# An antibody Fv against a plasmid stabilization system protein

The largely helical site on this plasmid stabilization system protein mixes exposed hydrophobic side chains with acidic and basic ones. A binder has to cover the nonpolar surface without stranding the charges beside it. All structures and outcomes here are computed, and none has been confirmed by experiment.

Target: MAEIVWTEEAERWLRDIHDYIASDNSVAAAKVITGIFEKSQELRRFPKIGHKYRDEPEGEIRILLYGHYRIAYLLRPSQAIDVLGVFHGALDIARYFP

Starting Fv: VH: QVQLVQSGAEVKKPGSSVKVSCKASGGIFSFDIFSWVRQAPGQGLEWMGWIMVIVRFTNYAQKFQGRVIITADESSNTAYMELNSLKSEDTAVYYCAKEHLGGSSSSGSDGIGAMDIWGQGTMVTVSS VL: DIVLTQTPLSLPVSLGDQASISCRSSQSVVNDFGNTLLHWYLQKPGQSPKLLIYKVSNRYSGVPDRFSGSGSGTDFTLKISRVEAEDLGVYFCSQNLFDVPVTFGAGTKLELK

Folding the sequences together gives this model.
Amino acid sequence: MAEIVWTEEAERWLRDIHDYIASDNSVAAAKVITGIFEKSQELRRFPKIGHKYRDEPEGEIRILLYGHYRIAYLLRPSQAIDVLGVFHGALDIARYFP
Amino acid sequence: QVQLVQSGAEVKKPGSSVKVSCKASGGIFSFDIFSWVRQAPGQGLEWMGWIMVIVRFTNYAQKFQGRVIITADESSNTAYMELNSLKSEDTAVYYCAKEHLGGSSSSGSDGIGAMDIWGQGTMVTVSS
Amino acid sequence: DIVLTQTPLSLPVSLGDQASISCRSSQSVVNDFGNTLLHWYLQKPGQSPKLLIYKVSNRYSGVPDRFSGSGSGTDFTLKISRVEAEDLGVYFCSQNLFDVPVTFGAGTKLELK
Repeated sequence: MAEIVWTEEAERWLRDIHDYIASDNSVAAAKVITGIFEKSQELRRFPKIGHKYRDEPEGEIRILLYGHYRIAYLLRPSQAIDVLGVFHGALDIARYFP
Repeated sequence: QVQLVQSGAEVKKPGSSVKVSCKASGGIFSFDIFSWVRQAPGQGLEWMGWIMVIVRFTNYAQKFQGRVIITADESSNTAYMELNSLKSEDTAVYYCAKEHLGGSSSSGSDGIGAMDIWGQGTMVTVSS
Repeated sequence: DIVLTQTPLSLPVSLGDQASISCRSSQSVVNDFGNTLLHWYLQKPGQSPKLLIYKVSNRYSGVPDRFSGSGSGTDFTLKISRVEAEDLGVYFCSQNLFDVPVTFGAGTKLELK
């Protein structure tokens, strides 16, 4: 199974998403965060389930969809996975991966 | 291996406060939910509240609302429970327990979704 | 709050007996993802609770196969096919639905006759 590490930036994205939703509904915010995290854990068995976005020297950047959220991750040649960020579908993902 | 090690036993007077620590070793602390559960002598288990560490979201049992503060310090991988305005009825063993975030939403055996790691317990005695 | 009612509260047995413990929930313990969040713990004297069964029927790591859980709706059962001395202690059922307080049953003491 692939090993998954969340970067500090990806954790910050989770906190930002939580805080945005929690202004209106704190239970819904916590459920969304739980769902995003749980969806990322599917990568342990299926590291290529997200669609390929871009090649990098370190591996492949891939995007896993969860509702309106996009989970960006780096799949390394070793099969290790770094979760790089989480984006709401209204954001231009290219702005965060120049 | 994940382990939870709690602070030592405490003897307190009525009206005072206690803060129990729960240090996690092994595993990823940020993606855990820590519960505090107490057990009075000869009694069952009573849930006090939990914290979702990644977003510092807390949920308290109504009985303890206003008296309990649950916090987490990611730099030391330690969860805390502070109980204020102690009464003799608060004499109990206080356990921390953890579960992994998102386990309740995953199917079958892939996610546990339960408090699977428990600390050793901390005896708090409240007497005059 | 979701009330979990365990029966019996005391279950005297001989070693090698089959044991059966019931847990009834006052309402559904199925979450929005379709998972039934009903779990079983064993607490031996002087020890912390230990998880035995999660999500009704899944054995936790290291739990012997003589332990089995079952149930549907609001009625759940823990069975021990052949009681051993190490199985003695207090068994608790528990539910942890996200948006309600976590609750435990009152416990069932499994003890020698």

Numbering is sequential along each chain. Each variant is compared with the parent sequence, meaning the best design so far.

## The heavy-chain loops and their neighbors

Changing heavy-chain methionine 115 to leucine gives a binder predicted to be on par with the parent sequence, which stays in place. Neither side chain at this CDR-H3 position holds a contact with the target. Light-chain Phe33 newly packs against target Glu38, with no evident benefit.

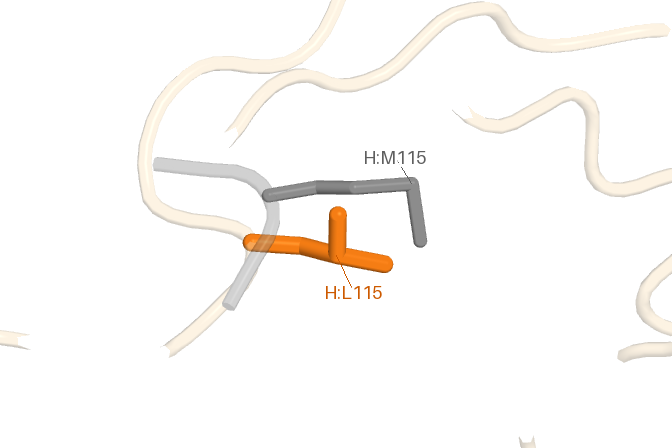
Heavy-chain methionine 115 to leucine, with the old side chain gray and the new one orange; target residues, blue in the close-ups, are too distant to appear. In every panel, a dashed line is a polar contact in that particular model; the text counts only contacts that most of the models share.

For heavy-chain serine 30 to leucine, phenylalanine 57 to arginine and leucine 101 to proline, the predicted effect on binding is strongly unfavorable. In the parent sequence, Ser30 grazes target Glu11, Phe57 lies against target Ser26 and Ala30, and Leu101 meets target Thr34 and Phe37. The variant cannot be placed reliably. A charge on a largely nonpolar patch or a proline constraining CDR-H3 could be responsible.

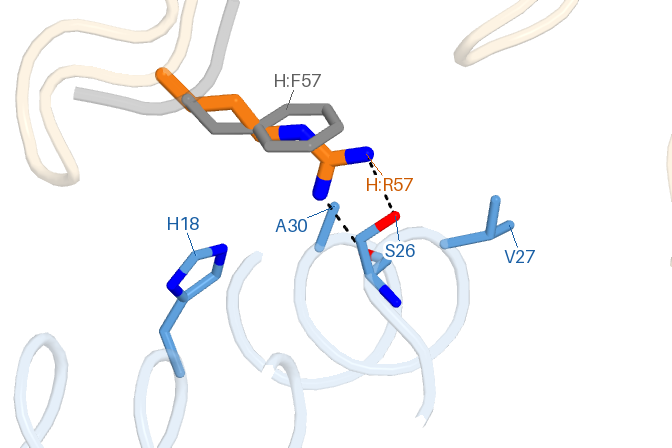
Heavy-chain phenylalanine 57 to arginine, with target His18, Ser26, Val27 and Ala30.

Relative to the parent sequence, heavy-chain isoleucine 54 to leucine, arginine 56 to serine and serine 109 to tyrosine make a better predicted binder, and all three carry forward. In CDR-H2, Ile54 packs on target Glu11 and has a backbone hydrogen bond to Arg15, whereas Leu54 packs across Glu11, Leu14 and Arg15. Ser56 removes a positive charge near target Arg15, and Tyr109 makes no lasting contact. Broader packing and less repulsion are plausible causes, though neither is isolated.

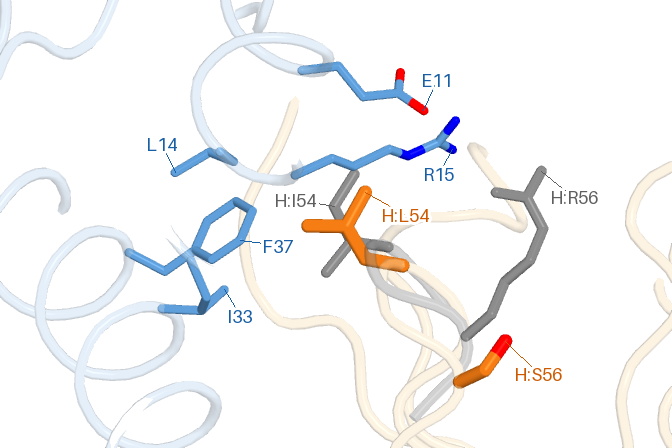
Heavy-chain isoleucine 54 to leucine and arginine 56 to serine, with target Glu11, Leu14, Arg15, Ile33 and Phe37.

Heavy-chain leucine 54 to threonine, with light-chain asparagine 31 to leucine and phenylalanine 33 to tyrosine, is predicted to reduce affinity sharply. No dependable binding mode emerges. Threonine offers less nonpolar surface to target Leu14, and leucine puts a nonpolar group near target Glu38. Tyrosine adds a hydroxyl to a ring that lies against target Gly35, Glu38, Lys39 and Tyr66. Any of these could contribute.

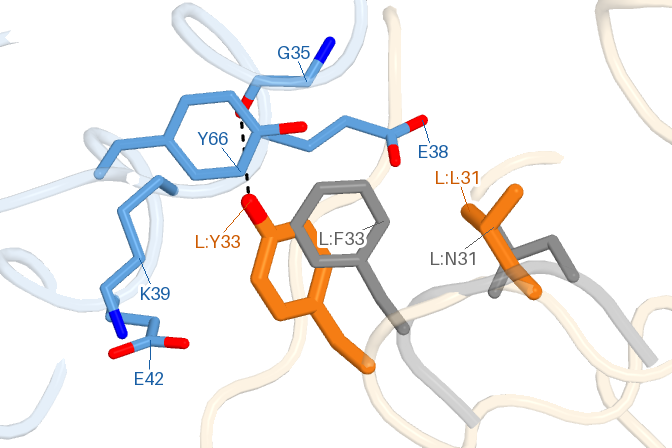
Light-chain phenylalanine 33 to tyrosine and asparagine 31 to leucine, with target Gly35, Glu38, Lys39, Glu42 and Tyr66.

With heavy-chain phenylalanine 31 to methionine, valine 55 to glutamine and leucine 101 to isoleucine, predicted recognition is far poorer than in the parent sequence. Phe31 in CDR-H1 covers target Trp6, Glu11 and Phe37, Leu101 also touches Phe37, and Val55 rests on target His18. The variant's placement is uncertain, perhaps because several hydrophobic contacts are reshaped at once.

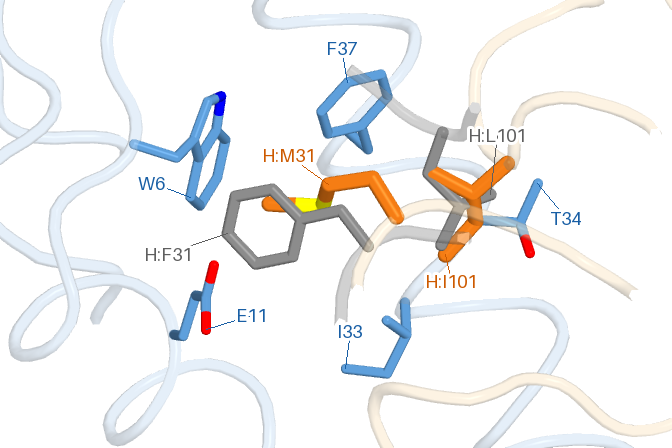
Heavy-chain phenylalanine 31 to methionine and leucine 101 to isoleucine, with target Trp6, Glu11, Ile33, Thr34 and Phe37.

Heavy-chain glycine 113 to asparagine yields a binder predicted to be tighter, and it becomes the parent sequence. The CDR-H3 glycine makes no steady contact, while the amide donates a hydrogen bond to target Glu38. Heavy-chain Met52 also gains packing on target Ala30, and heavy-chain Asp110 forms a salt bridge with target Arg44, suggesting that the edit helps seat the surrounding loops.

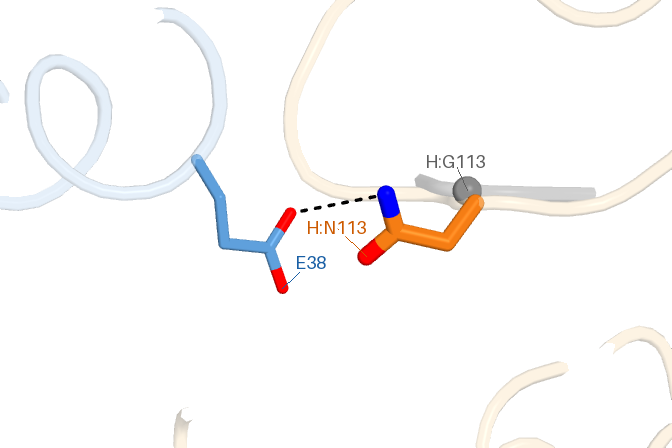
Heavy-chain glycine 113 to asparagine, with target Glu38.

For heavy-chain valine 55 to leucine, the computed binding outcome is strongly unfavorable. Valine packs against target His18, but with leucine the complex has no well-defined arrangement. Since this edit is made alone, the position appears to have little tolerance for a longer side chain, even a chemically similar one.

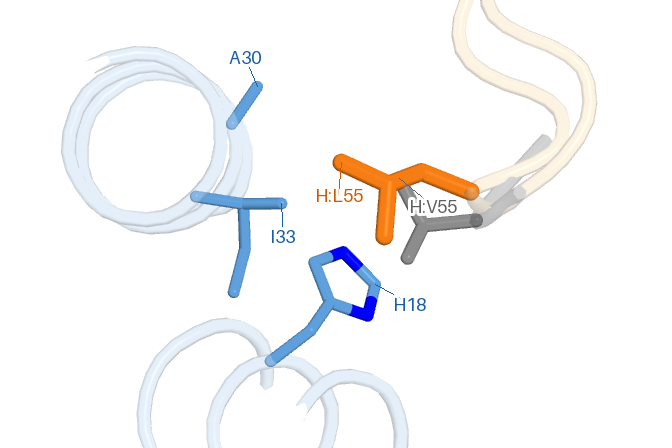
Heavy-chain valine 55 to leucine, with target His18, Ala30 and Ile33.

## The helical face and its charged rim

Heavy-chain phenylalanine 57 to glutamate and aspartate 110 to threonine, with light-chain phenylalanine 33 to tyrosine, make a much poorer predicted binder than the parent sequence. The variant has no reliable placement. Glutamate replaces a ring covering target Ser26, Val27 and Ala30, and threonine cannot form the salt bridge to target Arg44. Light-chain Tyr33 again appears in a large loss, but only alongside other suspects.

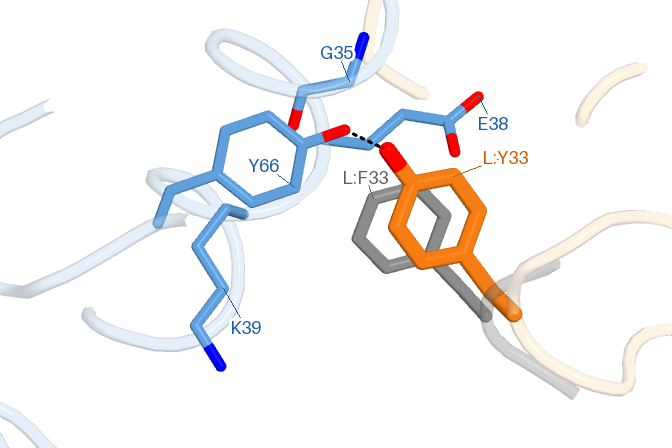
Light-chain phenylalanine 33 to tyrosine, with target Gly35, Glu38, Lys39 and Tyr66.

Heavy-chain leucine 101 to phenylalanine, with light-chain asparagine 35 to arginine and aspartate 99 to glycine, is predicted to be strongly affinity-reducing. Phe101 still packs on target Phe37, and Arg35 turns a hydrogen bond with target Glu38 into a salt bridge. However, Gly99 gives up the salt bridge to target Lys31. Heavy-chain Asp110 also loses target Arg44, and light-chain Phe98 loses target Thr34. The new ion pair apparently does not compensate.

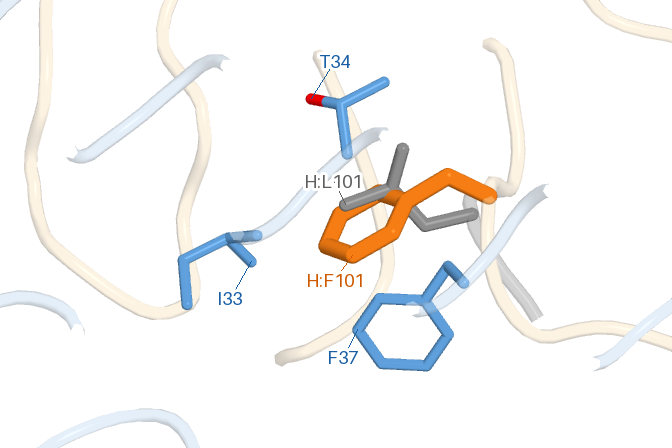
Heavy-chain leucine 101 to phenylalanine, with target Ile33, Thr34 and Phe37.

With heavy-chain leucine 54 to isoleucine and valine 55 to histidine, plus light-chain phenylalanine 98 to glutamate, modelled recognition falls far below that of the parent sequence. The variant's orientation is unresolved. Isoleucine restores the starting residue where leucine now reaches target Phe37, and histidine enlarges the side chain facing target His18. Glutamate could pair with target Lys31, but it removes the CDR-L3 ring spanning Ala30, Lys31 and Thr34.

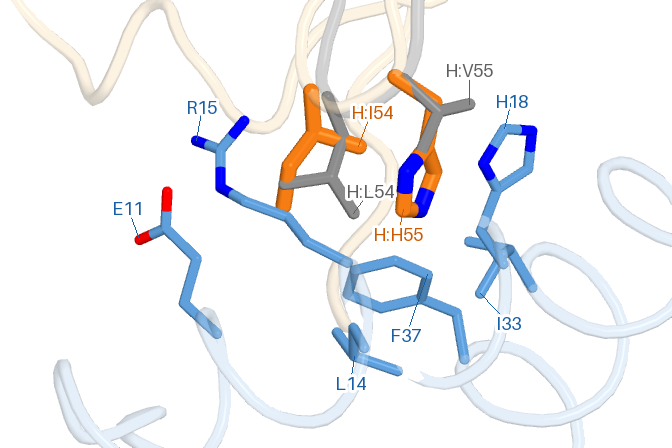
Heavy-chain leucine 54 to isoleucine and valine 55 to histidine, laid onto the earlier design's pose, with target Glu11, Leu14, Arg15, His18, Ile33 and Phe37.

## CDR-L1 and the surrounding loops

Light-chain phenylalanine 33 to leucine is predicted to bind about as tightly as the parent sequence and is not adopted here. Leucine keeps the packing on target Glu38, Lys39 and Tyr66 but loses Gly35, and heavy-chain Asn113 loses its hydrogen bond to Glu38. An aromatic ring thus seems unnecessary at this position.

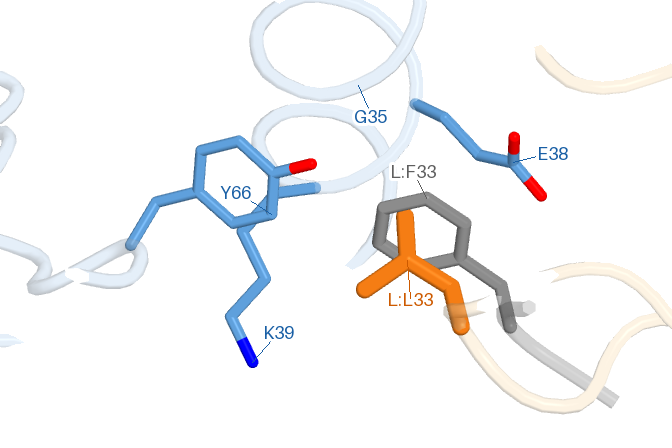
Light-chain phenylalanine 33 to leucine, with target Gly35, Glu38, Lys39 and Tyr66.

For heavy-chain tyrosine 109 to phenylalanine and aspartate 110 to glycine, with light-chain phenylalanine 33 to leucine, the predicted effect is neutral, so the parent sequence stands. Position 109 remains out of steady contact, and Leu33 packs as before. Gly110 only brushes target Gln41 and Arg44, which suggests that the Arg44 salt bridge is dispensable in this setting. Heavy-chain Glu74 and Asn113 also lose their links to target Arg15 and Glu38, respectively.

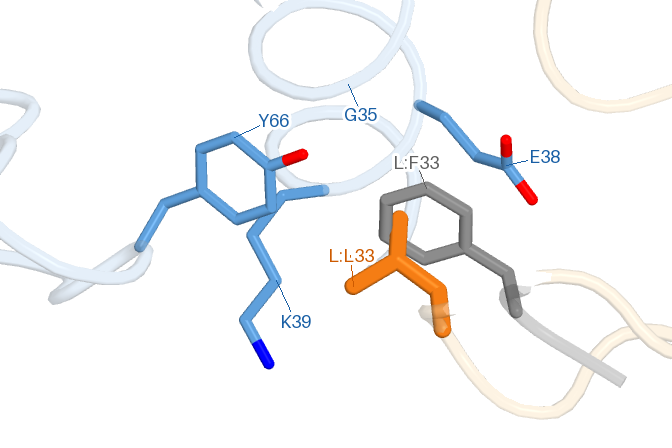
Light-chain phenylalanine 33 to leucine in the three-edit variant, with target Gly35, Glu38, Lys39 and Tyr66.

Relative to the parent sequence, heavy-chain valine 55 to isoleucine and tyrosine 109 to serine, with light-chain phenylalanine 98 to leucine, make a far poorer predicted binder. Ile55 keeps target His18 and adds Ala30, while Ser109 makes only glancing contacts. Leu98 retains target Lys31 but loses Ala30 and Thr34. Heavy-chain Met52, Leu54 and Ser104 lose target Ile33, Phe37 and Ile4, respectively. The smaller CDR-L3 side chain or crowding in CDR-H2 may unsettle the fit.

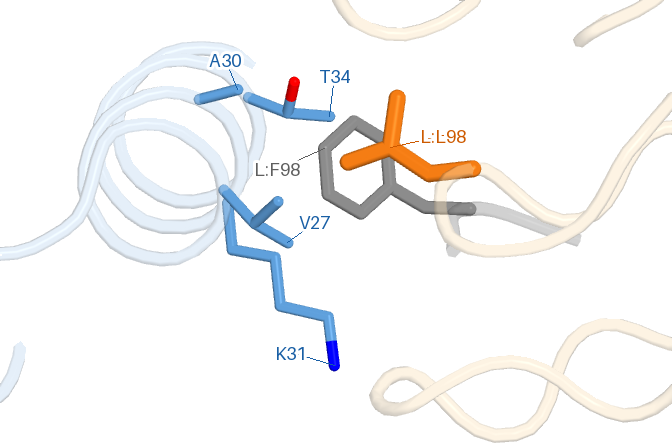
Light-chain phenylalanine 98 to leucine, with target Val27, Ala30, Lys31 and Thr34.

Heavy-chain serine 30 to arginine and isoleucine 33 to serine, with light-chain phenylalanine 33 to leucine, are predicted to enhance affinity, and all carry forward. Where Ser30 barely reaches the target, Arg30 forms a salt bridge with Glu11, although it sits near the like-charged Arg15. Heavy-chain position 33 has no steady contact before or after. Heavy-chain Ser104 gains a hydrogen bond to the target Trp6 backbone, while heavy-chain Phe31 and Leu54 shed some packing. Light-chain Leu33 packs as it did when neutral alone, so the heavy-chain edits are the likelier source of the gain.

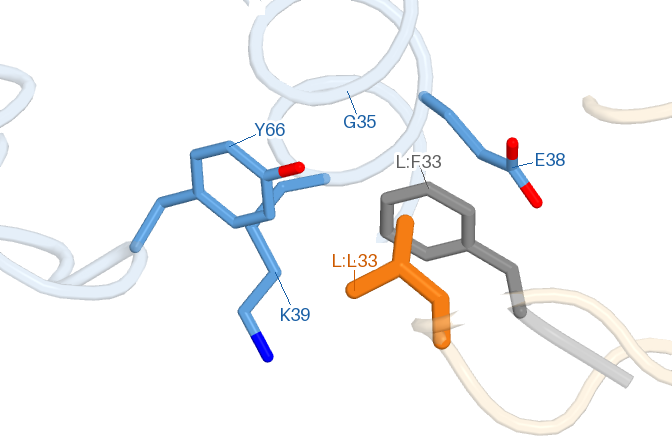
Light-chain phenylalanine 33 to leucine, one of this variant's edits, with target Gly35, Glu38, Lys39 and Tyr66.

With heavy-chain leucine 101 to phenylalanine, plus light-chain aspartate 32 to serine and leucine 33 to serine, predicted recognition is much poorer than in the parent sequence. Phe101 packs on target Phe37, which Leu101 now only grazes. Ser32 forfeits a salt bridge to target Lys31, and Ser33 trades packing on target Glu38, Lys39 and Tyr66 for a hydrogen bond to Glu38. Heavy-chain Asp110 again loses target Arg44. Both Phe101 variants also remove an aspartate facing Lys31, so these effects cannot be separated.

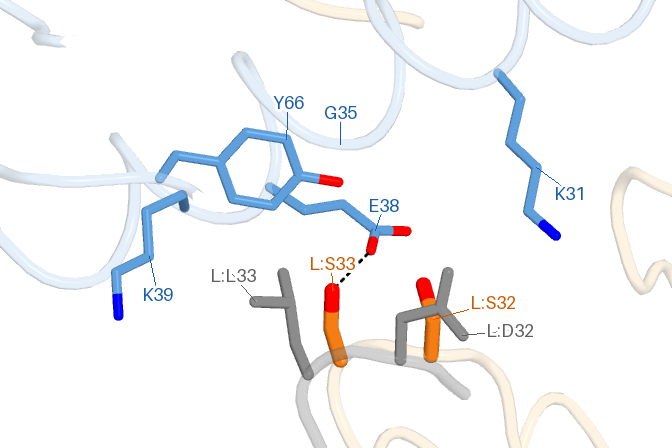
Light-chain leucine 33 to serine and aspartate 32 to serine, with target Lys31, Gly35, Glu38, Lys39 and Tyr66.

## The complete interface

The best design carries heavy-chain Arg30, Ser33, Leu54, Ser56, Tyr109 and Asn113, plus light-chain Leu33. It is predicted to bind far better than the starting Fv, with a confidently modelled interface.

Final Fv: VH: QVQLVQSGAEVKKPGSSVKVSCKASGGIFRFDSFSWVRQAPGQGLEWMGWIMVLVSFTNYAQKFQGRVIITADESSNTAYMELNSLKSEDTAVYYCAKEHLGGSSSSGYDGINAMDIWGQGTMVTVSS VL: DIVLTQTPLSLPVSLGDQASISCRSSQSVVNDLGNTLLHWYLQKPGQSPKLLIYKVSNRYSGVPDRFSGSGSGTDFTLKISRVEAEDLGVYFCSQNLFDVPVTFGAGTKLELK

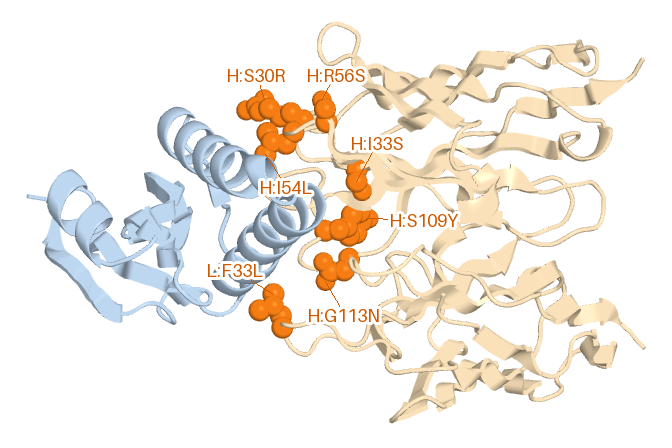
The whole final complex, with the target pale blue, the binder pale orange and side chains that differ from the start as orange spheres.

The predictions favor a hydrophobic center: heavy-chain Phe31 and Leu54 against target Phe37, Met52 against target Ala30 and Ile33, and a compact Val55 against target His18. They favor rings at heavy-chain 57 and light-chain 98 along the helix from target Ser26 to Thr34, and either leucine or phenylalanine at light-chain 33.

At the rim, they favor heavy-chain Arg30 opposite target Glu11 and light-chain Asp32 and Asp99 opposite target Lys31. They also favor asparagines near target Glu38, at light-chain 31 and 35 and heavy-chain 113.

The clearest edit to avoid is leucine at heavy-chain 55. On the weaker evidence of combined edits, the predictions also disfavor other enlargements there, charges in place of the rings, arginine at heavy-chain 56 and removal of either aspartate facing target Lys31.